Tuning a minibinder against a bacterial oxidoreductase

The starting design is an 86-residue minibinder that rests its first and third helices against an oxidoreductase from Pseudomonadota.

Target sequence: MSETIAFIVRLPARHDHVRDLEQGLLEVLDAMAGEPDFVTTYLHQPPDDPDTFVLYEVWACSREHFMQHHLGKPYRQAYEAQLPQWLRAERSIEFLDLKRSYHAALAEAA

Starting binder: VSDEGYEYSLSELMGVKVVVMQLIDKFEAGEGDLDELRAALRFLRRAARNVVRRSRSQFVREFDEVIEKVVDEYERKVRRRRGGGR

Co-folded model of the target and the binder:
């Protein structure tokens, strides 16, 4: 049975590199969205700290599989090489255990 | 003098891993420089240990474990291709 993992990523950008980080991040996310294990990602900025990007990511794989395969993908190379110069503080990643999920009922047009 | 004062960031570590995976891809295709891959694997292990020893992050600990497994596997495969496993 395939596992599902979730985690929060925080990317505190240097003020003069917020656009650079966002552009690089969106290129990675666009490529990630095509992966078979990808489930969803929400990209946010806190209103009180708009230089920080916050992602909530869900993947249909194990943590080990994600770290071994998805973190090693070639489309991440440019992003990972540039990210240290764009950050004012270290990226944080926090795994979350799923307790429950709720989804709004979708009405189908007849 | 110790390199213990140098601090690799998690981003630097992830970048190194991406490069190492590219070298591994060449190796699996029967190409590439075996000495280069062996050196890159050793560097990746050292960088990961540098990051994990300073971190309290569960992510970093698990990432280090994955890196150790990958490095062990490919050091073994490189030895076999160089004839070390005859």
């Amino acid at each position: 049975m395939s596992e599902t993992i979730a985690f929060i990523v925080r990317l505190p950008a240097r003020h003069d590199h917020v656009r650079d980080l966002e552009q690089g991040l969106l290129e990675v996310l666009d490529a990630m969205a095509g992966e078979p294990d990808f489930v969803t990602t929400y990209l946010h900025q806190p209103p009180d700290d708009p230089d920080t990007f916050v992602l909530y990511e869900v993947w249909a794989c194990s943590r080990e599989h994600f770290m071994q395969h998805h973190l090693g993908k070639p489309y991440r190379q440019a992003y990972e090489a540039q990210l240290p110069q764009w950050l004012r503080a270290e990226r944080s990643i926090e795994f979350l255990d799923l307790k429950r999920s709720y989804h709004a009922a979708l009405a189908e047009a007849a | 003098v110790s390199d213990e004062g140098y601090e690799y960031s998690l981003s630097e570590l992830m970048g190194v891993k991406v490069v190492v995976m590219q070298l591994i891809d060449k190796f699996e295709a029967g190409e590439g420089d075996l000495d280069e891959l062996r050196a890159a694997l050793r560097f990746l292990r050292r960088a990961a240990r540098n990051v994990v020893r300073r971190s309290r992050s569960q992510f970093v600990r698990e990432f280090d474990e994955v890196i150790e497994k990958v490095v062990d596997e490919y050091e073994r495969k490189v030895r076999r291709r160089r004839g070390g496993g005859r």

The binder's first helix runs from Leu10 and Ser11, near the target's Glu90 and Arg91 loop, to Gln22, beside target Gln77. On its third helix, Phe59 and Phe63 meet a hydrophobic patch around target Met67 and Leu71, while Glu62 and Lys69 form salt bridges with target Arg63 and Glu64, respectively. All structures here are computer models, and the effects on binding are predicted from them, not measured.

1. Q: Binder Met14, on the first helix, lies against target Glu80 and Arg91. What does M14S do? A: The variant is expected to be a much weaker binder than the starting design. No reliable bound arrangement emerges, probably because serine is too short to cover the surface that methionine reaches.

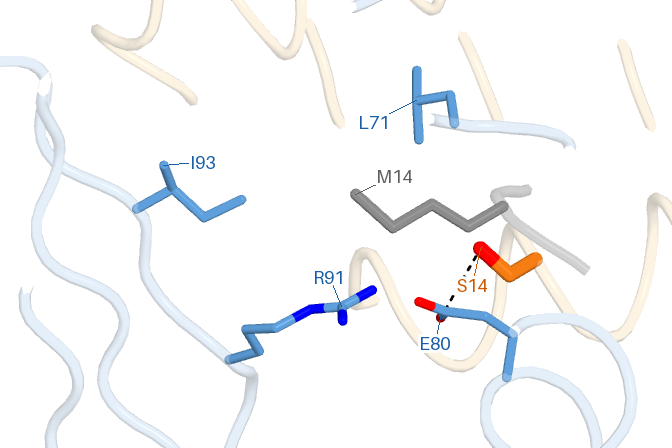
M14S near target Leu71, Glu80, Arg91 and Ile93, with the old side chain in gray, the new one in orange and target residues in blue. In every panel, a dashed line is a polar contact in that particular model; only those that persist from model to model count as bonds in the text.

2. Q: Ser57 sits in a binder loop and only grazes target Ile93. How does S57M fare? A: A much weaker binder is expected, so serine stays. The variant cannot be placed on the target with confidence, and the slight original contact does not explain why. The loop may need a small or polar residue to hold its shape.

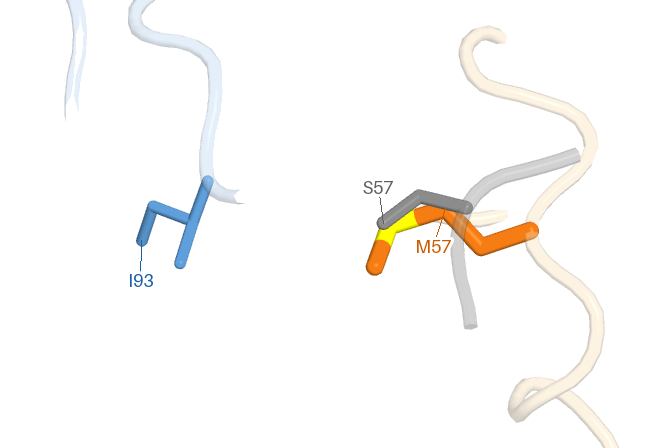
S57M beside target Ile93, with the variant overlaid on the earlier design's pose.

3. Q: Phe59, on the binder's third helix, nestles among target Met67, Leu71, Ile93 and Phe95. What happens when F59Y adds a hydroxyl? A: This design is expected to be a far weaker binder and is dropped. Its position on the target becomes uncertain. A likely cause is the cost of burying a polar group among hydrophobic side chains.

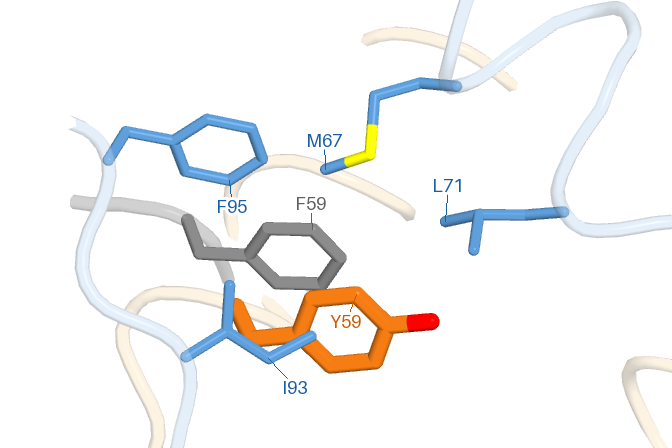
F59Y among target Met67, Leu71, Ile93 and Phe95.

4. Q: What if F59M replaces the same ring, in the same hydrophobic patch, with a flexible nonpolar chain? A: Again the expectation is a much weaker binder, with no dependable model of the complex. Together with the tyrosine result, this suggests that the patch needs both the flat shape of phenylalanine and its lack of polarity.

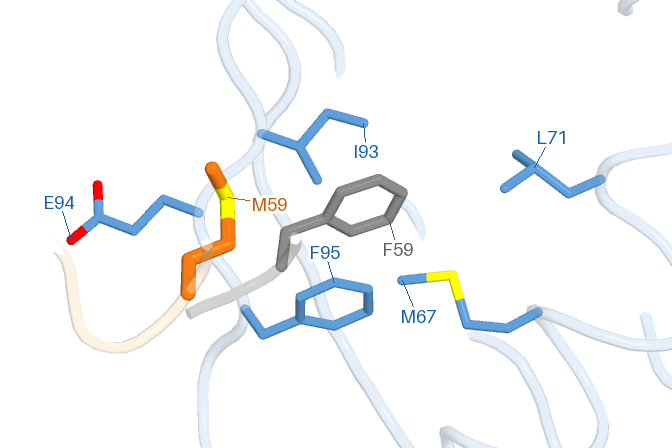
F59M with target Met67, Leu71, Ile93, Glu94 and Phe95.

5. Q: Binder Gln22, on the first helix, hydrogen bonds to target Gln77. What is the effect of Q22R? A: Predicted binding is about the same, and the starting design remains the running best. Arginine also bonds to Gln77, so its extra length and charge appear to add little.

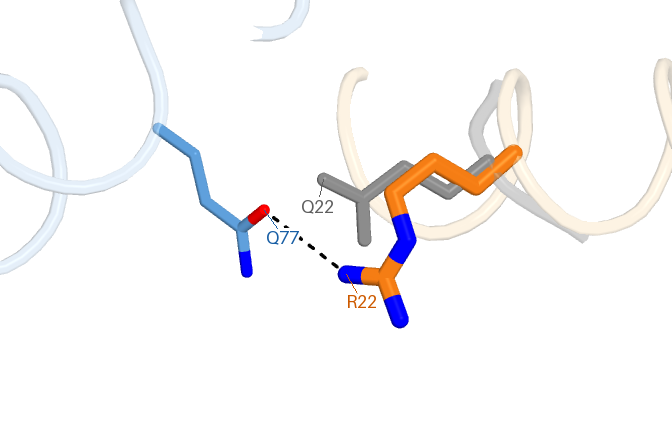
Q22R next to target Gln77.

6. Q: Early in the binder's first helix, Ser11 touches target Leu83 and Pro84 and hydrogen bonds to Arg91. What comes of S11D? A: The variant is expected to be a much stronger binder and becomes the running best. Asp11 forms a salt bridge with target Arg91, hydrogen bonds to its backbone, and rests against both it and Leu87. That pairing seems to outweigh the like charge of nearby target Glu90. Elsewhere, binder Met14 trades target Glu80 for Leu71 and Ile93, binder Met21 reaches target Gly72, and binder Gln22 lets go of target Gln77.

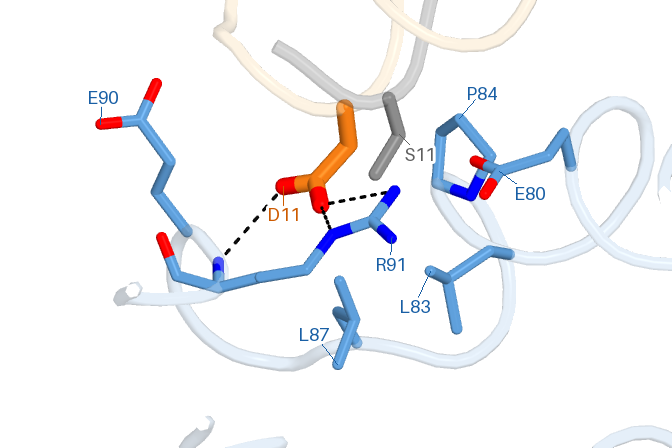
S11D with target Glu80, Leu83, Pro84, Leu87, Glu90 and Arg91.

7. Q: Gly85, in the binder's tail, has no lasting contact with the target. Does G85S matter? A: Binding is expected to be essentially unchanged, and the mutation is not kept. Serine also stays clear of the target. Binder Gln22 loses a hydrogen bond that it makes to the target's Gly72 backbone in the running best, a change with no evident link to the tail.

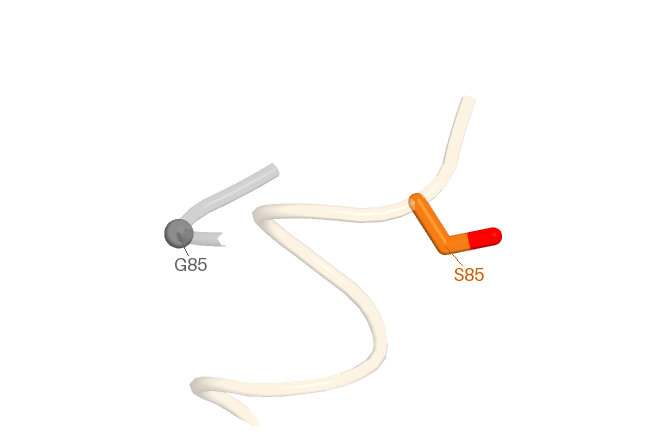
G85S with the earlier binder overlaid on the new pose and no target residue near enough to draw.

8. Q: Arg80, late in the binder's third helix, makes no consistent contact with the target. What about R80H? A: The variant is expected to bind about as well as the running best, which keeps its arginine. Histidine finds no steady partner either, presumably because the position lies outside the interface.

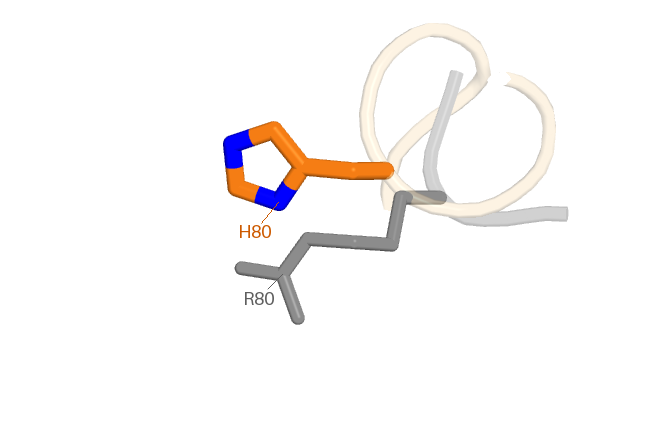
R80H, with no target residue close enough to show.

9. Q: Binder Glu62, on the third helix, forms a salt bridge with target Arg63 and leans on Met67 and Phe95. How does E62L turn out? A: It is expected to give a much weaker binder, so glutamate stays. No trustworthy placement is found. Although leucine might suit the hydrophobic neighbors, it cannot pair with Arg63, and that loss probably dominates.

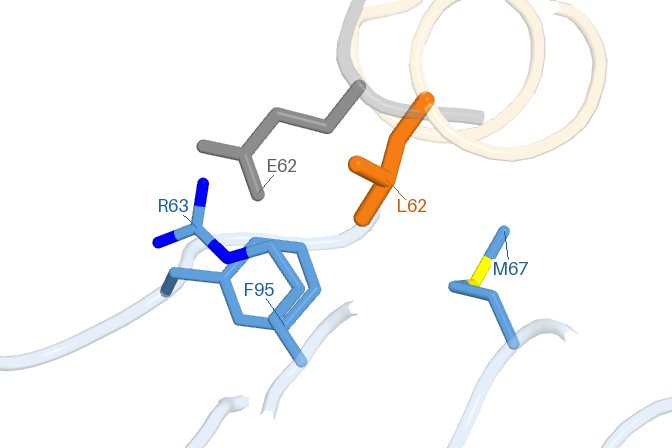
E62L beside target Arg63, Met67 and Phe95.

10. Q: Leu10, at the start of the binder's first helix, rests against target Glu90 and makes a backbone hydrogen bond to it. What does L10R bring? A: The result is expected to be a far weaker binder and is set aside. With the complex poorly defined, the reason is a guess: arginine may be too long or too polar for this spot, even with a glutamate nearby.

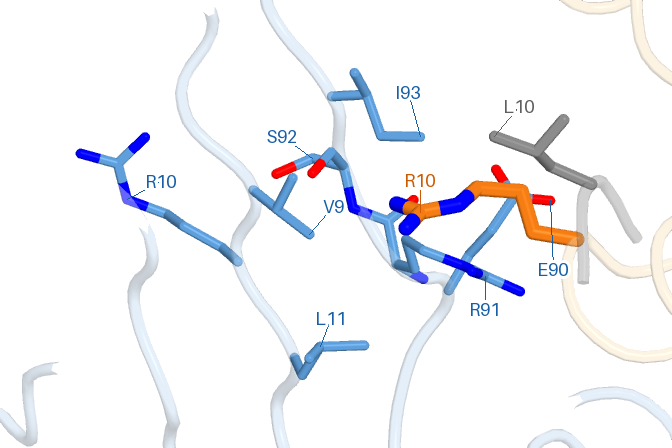
L10R overlaid on the earlier design's pose, near target Val9 to Leu11 and Glu90 to Ile93.

11. Q: In the running best, Phe63 on the third helix touches target Met67. What follows from F63Y? A: A stronger binder is expected, and F63Y joins S11D in the running best. Tyr63 touches the same methionine and shows no new hydrogen bond, so the contacts do not explain the gain. Its hydroxyl may have better access to water than one at binder position 59.

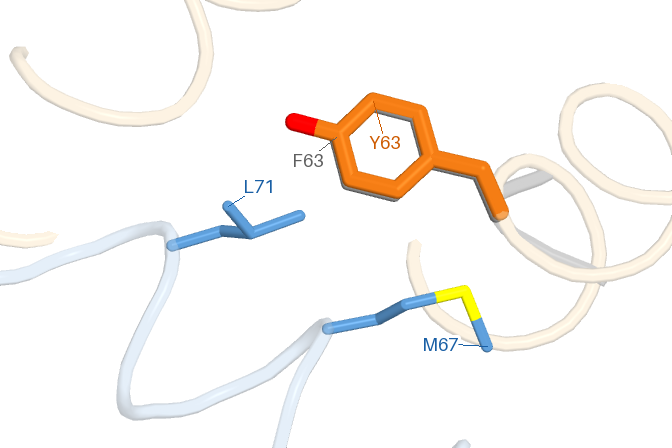
F63Y with target Met67 and Leu71.

12. Q: One turn along that helix, binder Val66 fits against target Glu64, Met67 and Gln68. How does V66Y compare? A: This variant is expected to be a much weaker binder, and valine is retained. Tyr66 keeps Met67 and Gln68 but loses Glu64. Binder Gln58 and Tyr63 gain contact with target Phe95 and Leu71, respectively, but binder Lys17 loses its hydrogen bonds to the target backbone, and binder Met21 leaves target Gly72. The large ring plausibly pries the first helix away.

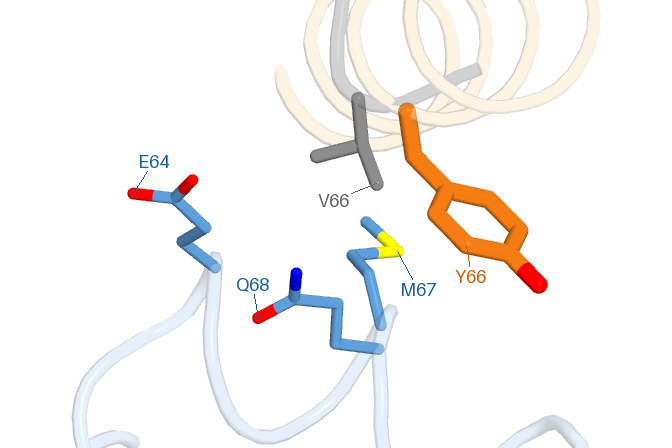
V66Y against target Glu64, Met67 and Gln68.

13. Q: Binder Asp11 touches target Leu87 and holds Arg91 by both side chain and backbone. What happens with D11W? A: The expectation is a much weaker binder, so aspartate stays. The variant has no convincing bound position. Tryptophan cannot make the salt bridge, and its bulk may also crowd the target loop.

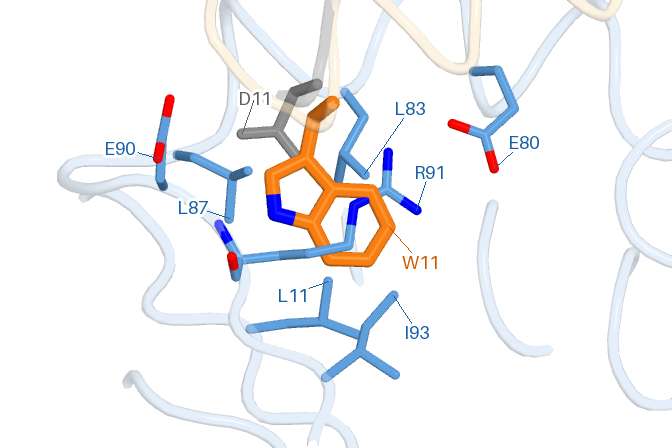
D11W overlaid on the earlier design's pose, with target residues including Leu83, Leu87, Glu90 and Arg91.

14. Q: Val18, midway along the binder's first helix, sits against target Gln77 and Glu80. What does V18N change? A: It is expected to make a far weaker binder and is not carried forward. Asn18 only brushes target Leu71 and Gly72, and the binder shifts. Its Tyr63 picks up target Leu71, but its Asp11 loses the packing against target Leu87 and Arg91 and the bond to the Arg91 backbone. Valine likely acts as a compact nonpolar support that keeps the helix aligned.

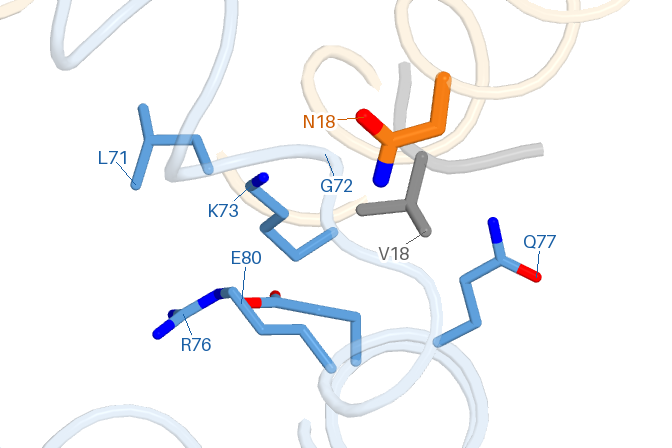
V18N with target Leu71, Gly72, Lys73, Arg76, Gln77 and Glu80.

15. Q: Lys17, on the binder's first helix, hydrogen bonds to the backbone of target Met67 and Gln68. Where does K17Y lead? A: The variant is expected to be a stronger binder and becomes the running best, retaining S11D and F63Y. Tyr17 still bonds to the Gln68 backbone and lays its ring against target Gln68, Leu71 and Gly72. Binder Val18 also gains target Arg76, and binder Tyr63 gains target Leu71. The added packing probably more than repays the lost bond to Met67.

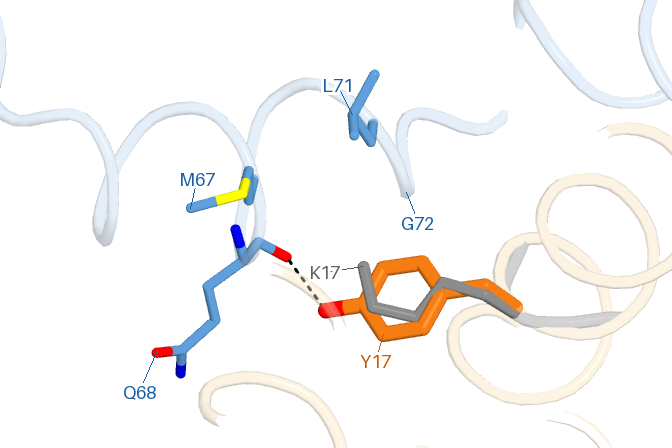
K17Y beside target Met67, Gln68, Leu71 and Gly72.

16. Q: Binder Gln22 now hydrogen bonds to the backbone of target Gly72 and touches Pro74. How does Q22L do? A: A much weaker binder is expected, and glutamine stays. The model cannot settle how this variant sits. Since arginine is tolerated here in the starting design, the position seems to need a side chain that can donate a hydrogen bond.

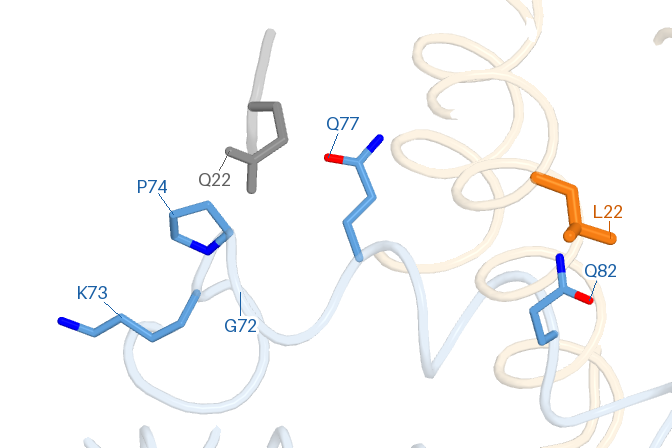
Q22L overlaid on the earlier design's pose, near target Gly72, Lys73, Pro74, Gln77 and Gln82.

17. Q: Binder Asp11 still pairs with target Arg91 and touches Leu87. What about D11L, which is similar in shape but nonpolar? A: This one is expected to be a much weaker binder, leaving the running best unchanged. Leu11 meets target Leu83 and Leu87 and makes a backbone hydrogen bond to Glu90, but the Arg91 interactions vanish, and binder Leu10 stops packing against target Glu90. The serine, aspartate, tryptophan and leucine results together suggest that a polar link to Arg91 counts for more here than hydrophobic contact.

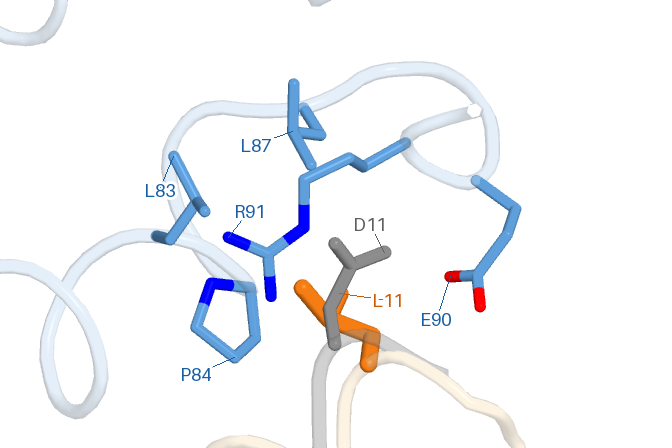
D11L with target Leu83, Pro84, Leu87, Glu90 and Arg91.

The best design overall is S11D+K17Y+F63Y. It is expected to be a much stronger binder than the starting design, and its interface is modelled with confidence.

Final binder: VSDEGYEYSLDELMGVYVVVMQLIDKFEAGEGDLDELRAALRFLRRAARNVVRRSRSQFVREYDEVIEKVVDEYERKVRRRRGGGR

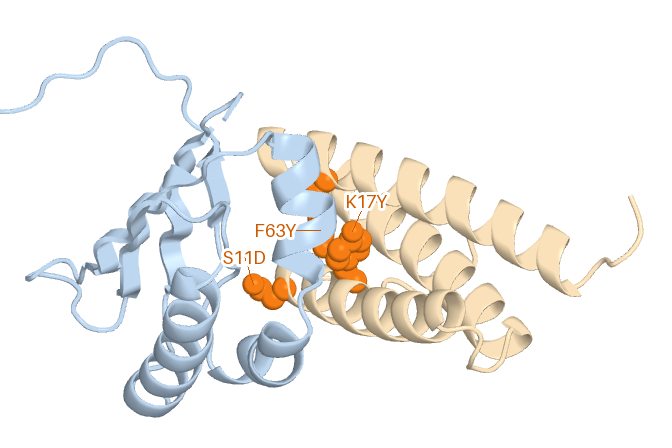
The whole final complex, with the target in pale blue, the binder in pale orange and the side chains changed by S11D+K17Y+F63Y as orange spheres.

On the binder's first helix, the predictions favor aspartate at position 11 to grip target Arg91, the mutation with the largest modelled gain. Around it they favor nonpolar support from Leu10, a long Met14 and a compact Val18. Tyrosine at 17 combines a hydrogen bond to the target backbone with packing near target Leu71, and position 22 appears to need a hydrogen bond donor.

On the third helix, they favor phenylalanine at 59 for the target's Met67, Leu71, Ile93 and Phe95 patch, glutamate at 62 opposite target Arg63, tyrosine at 63 and a small valine at 66. Binder Lys69 and Val70 also contact the target but are untested, while the mutations at 80 and 85 make little computed difference. The predictions argue against replacing the polar residues at 11, 22 or 62 with hydrophobic ones, adding polarity at 10, 14, 18 or 59, giving up the ring at 59, and adding bulk at 57 or 66.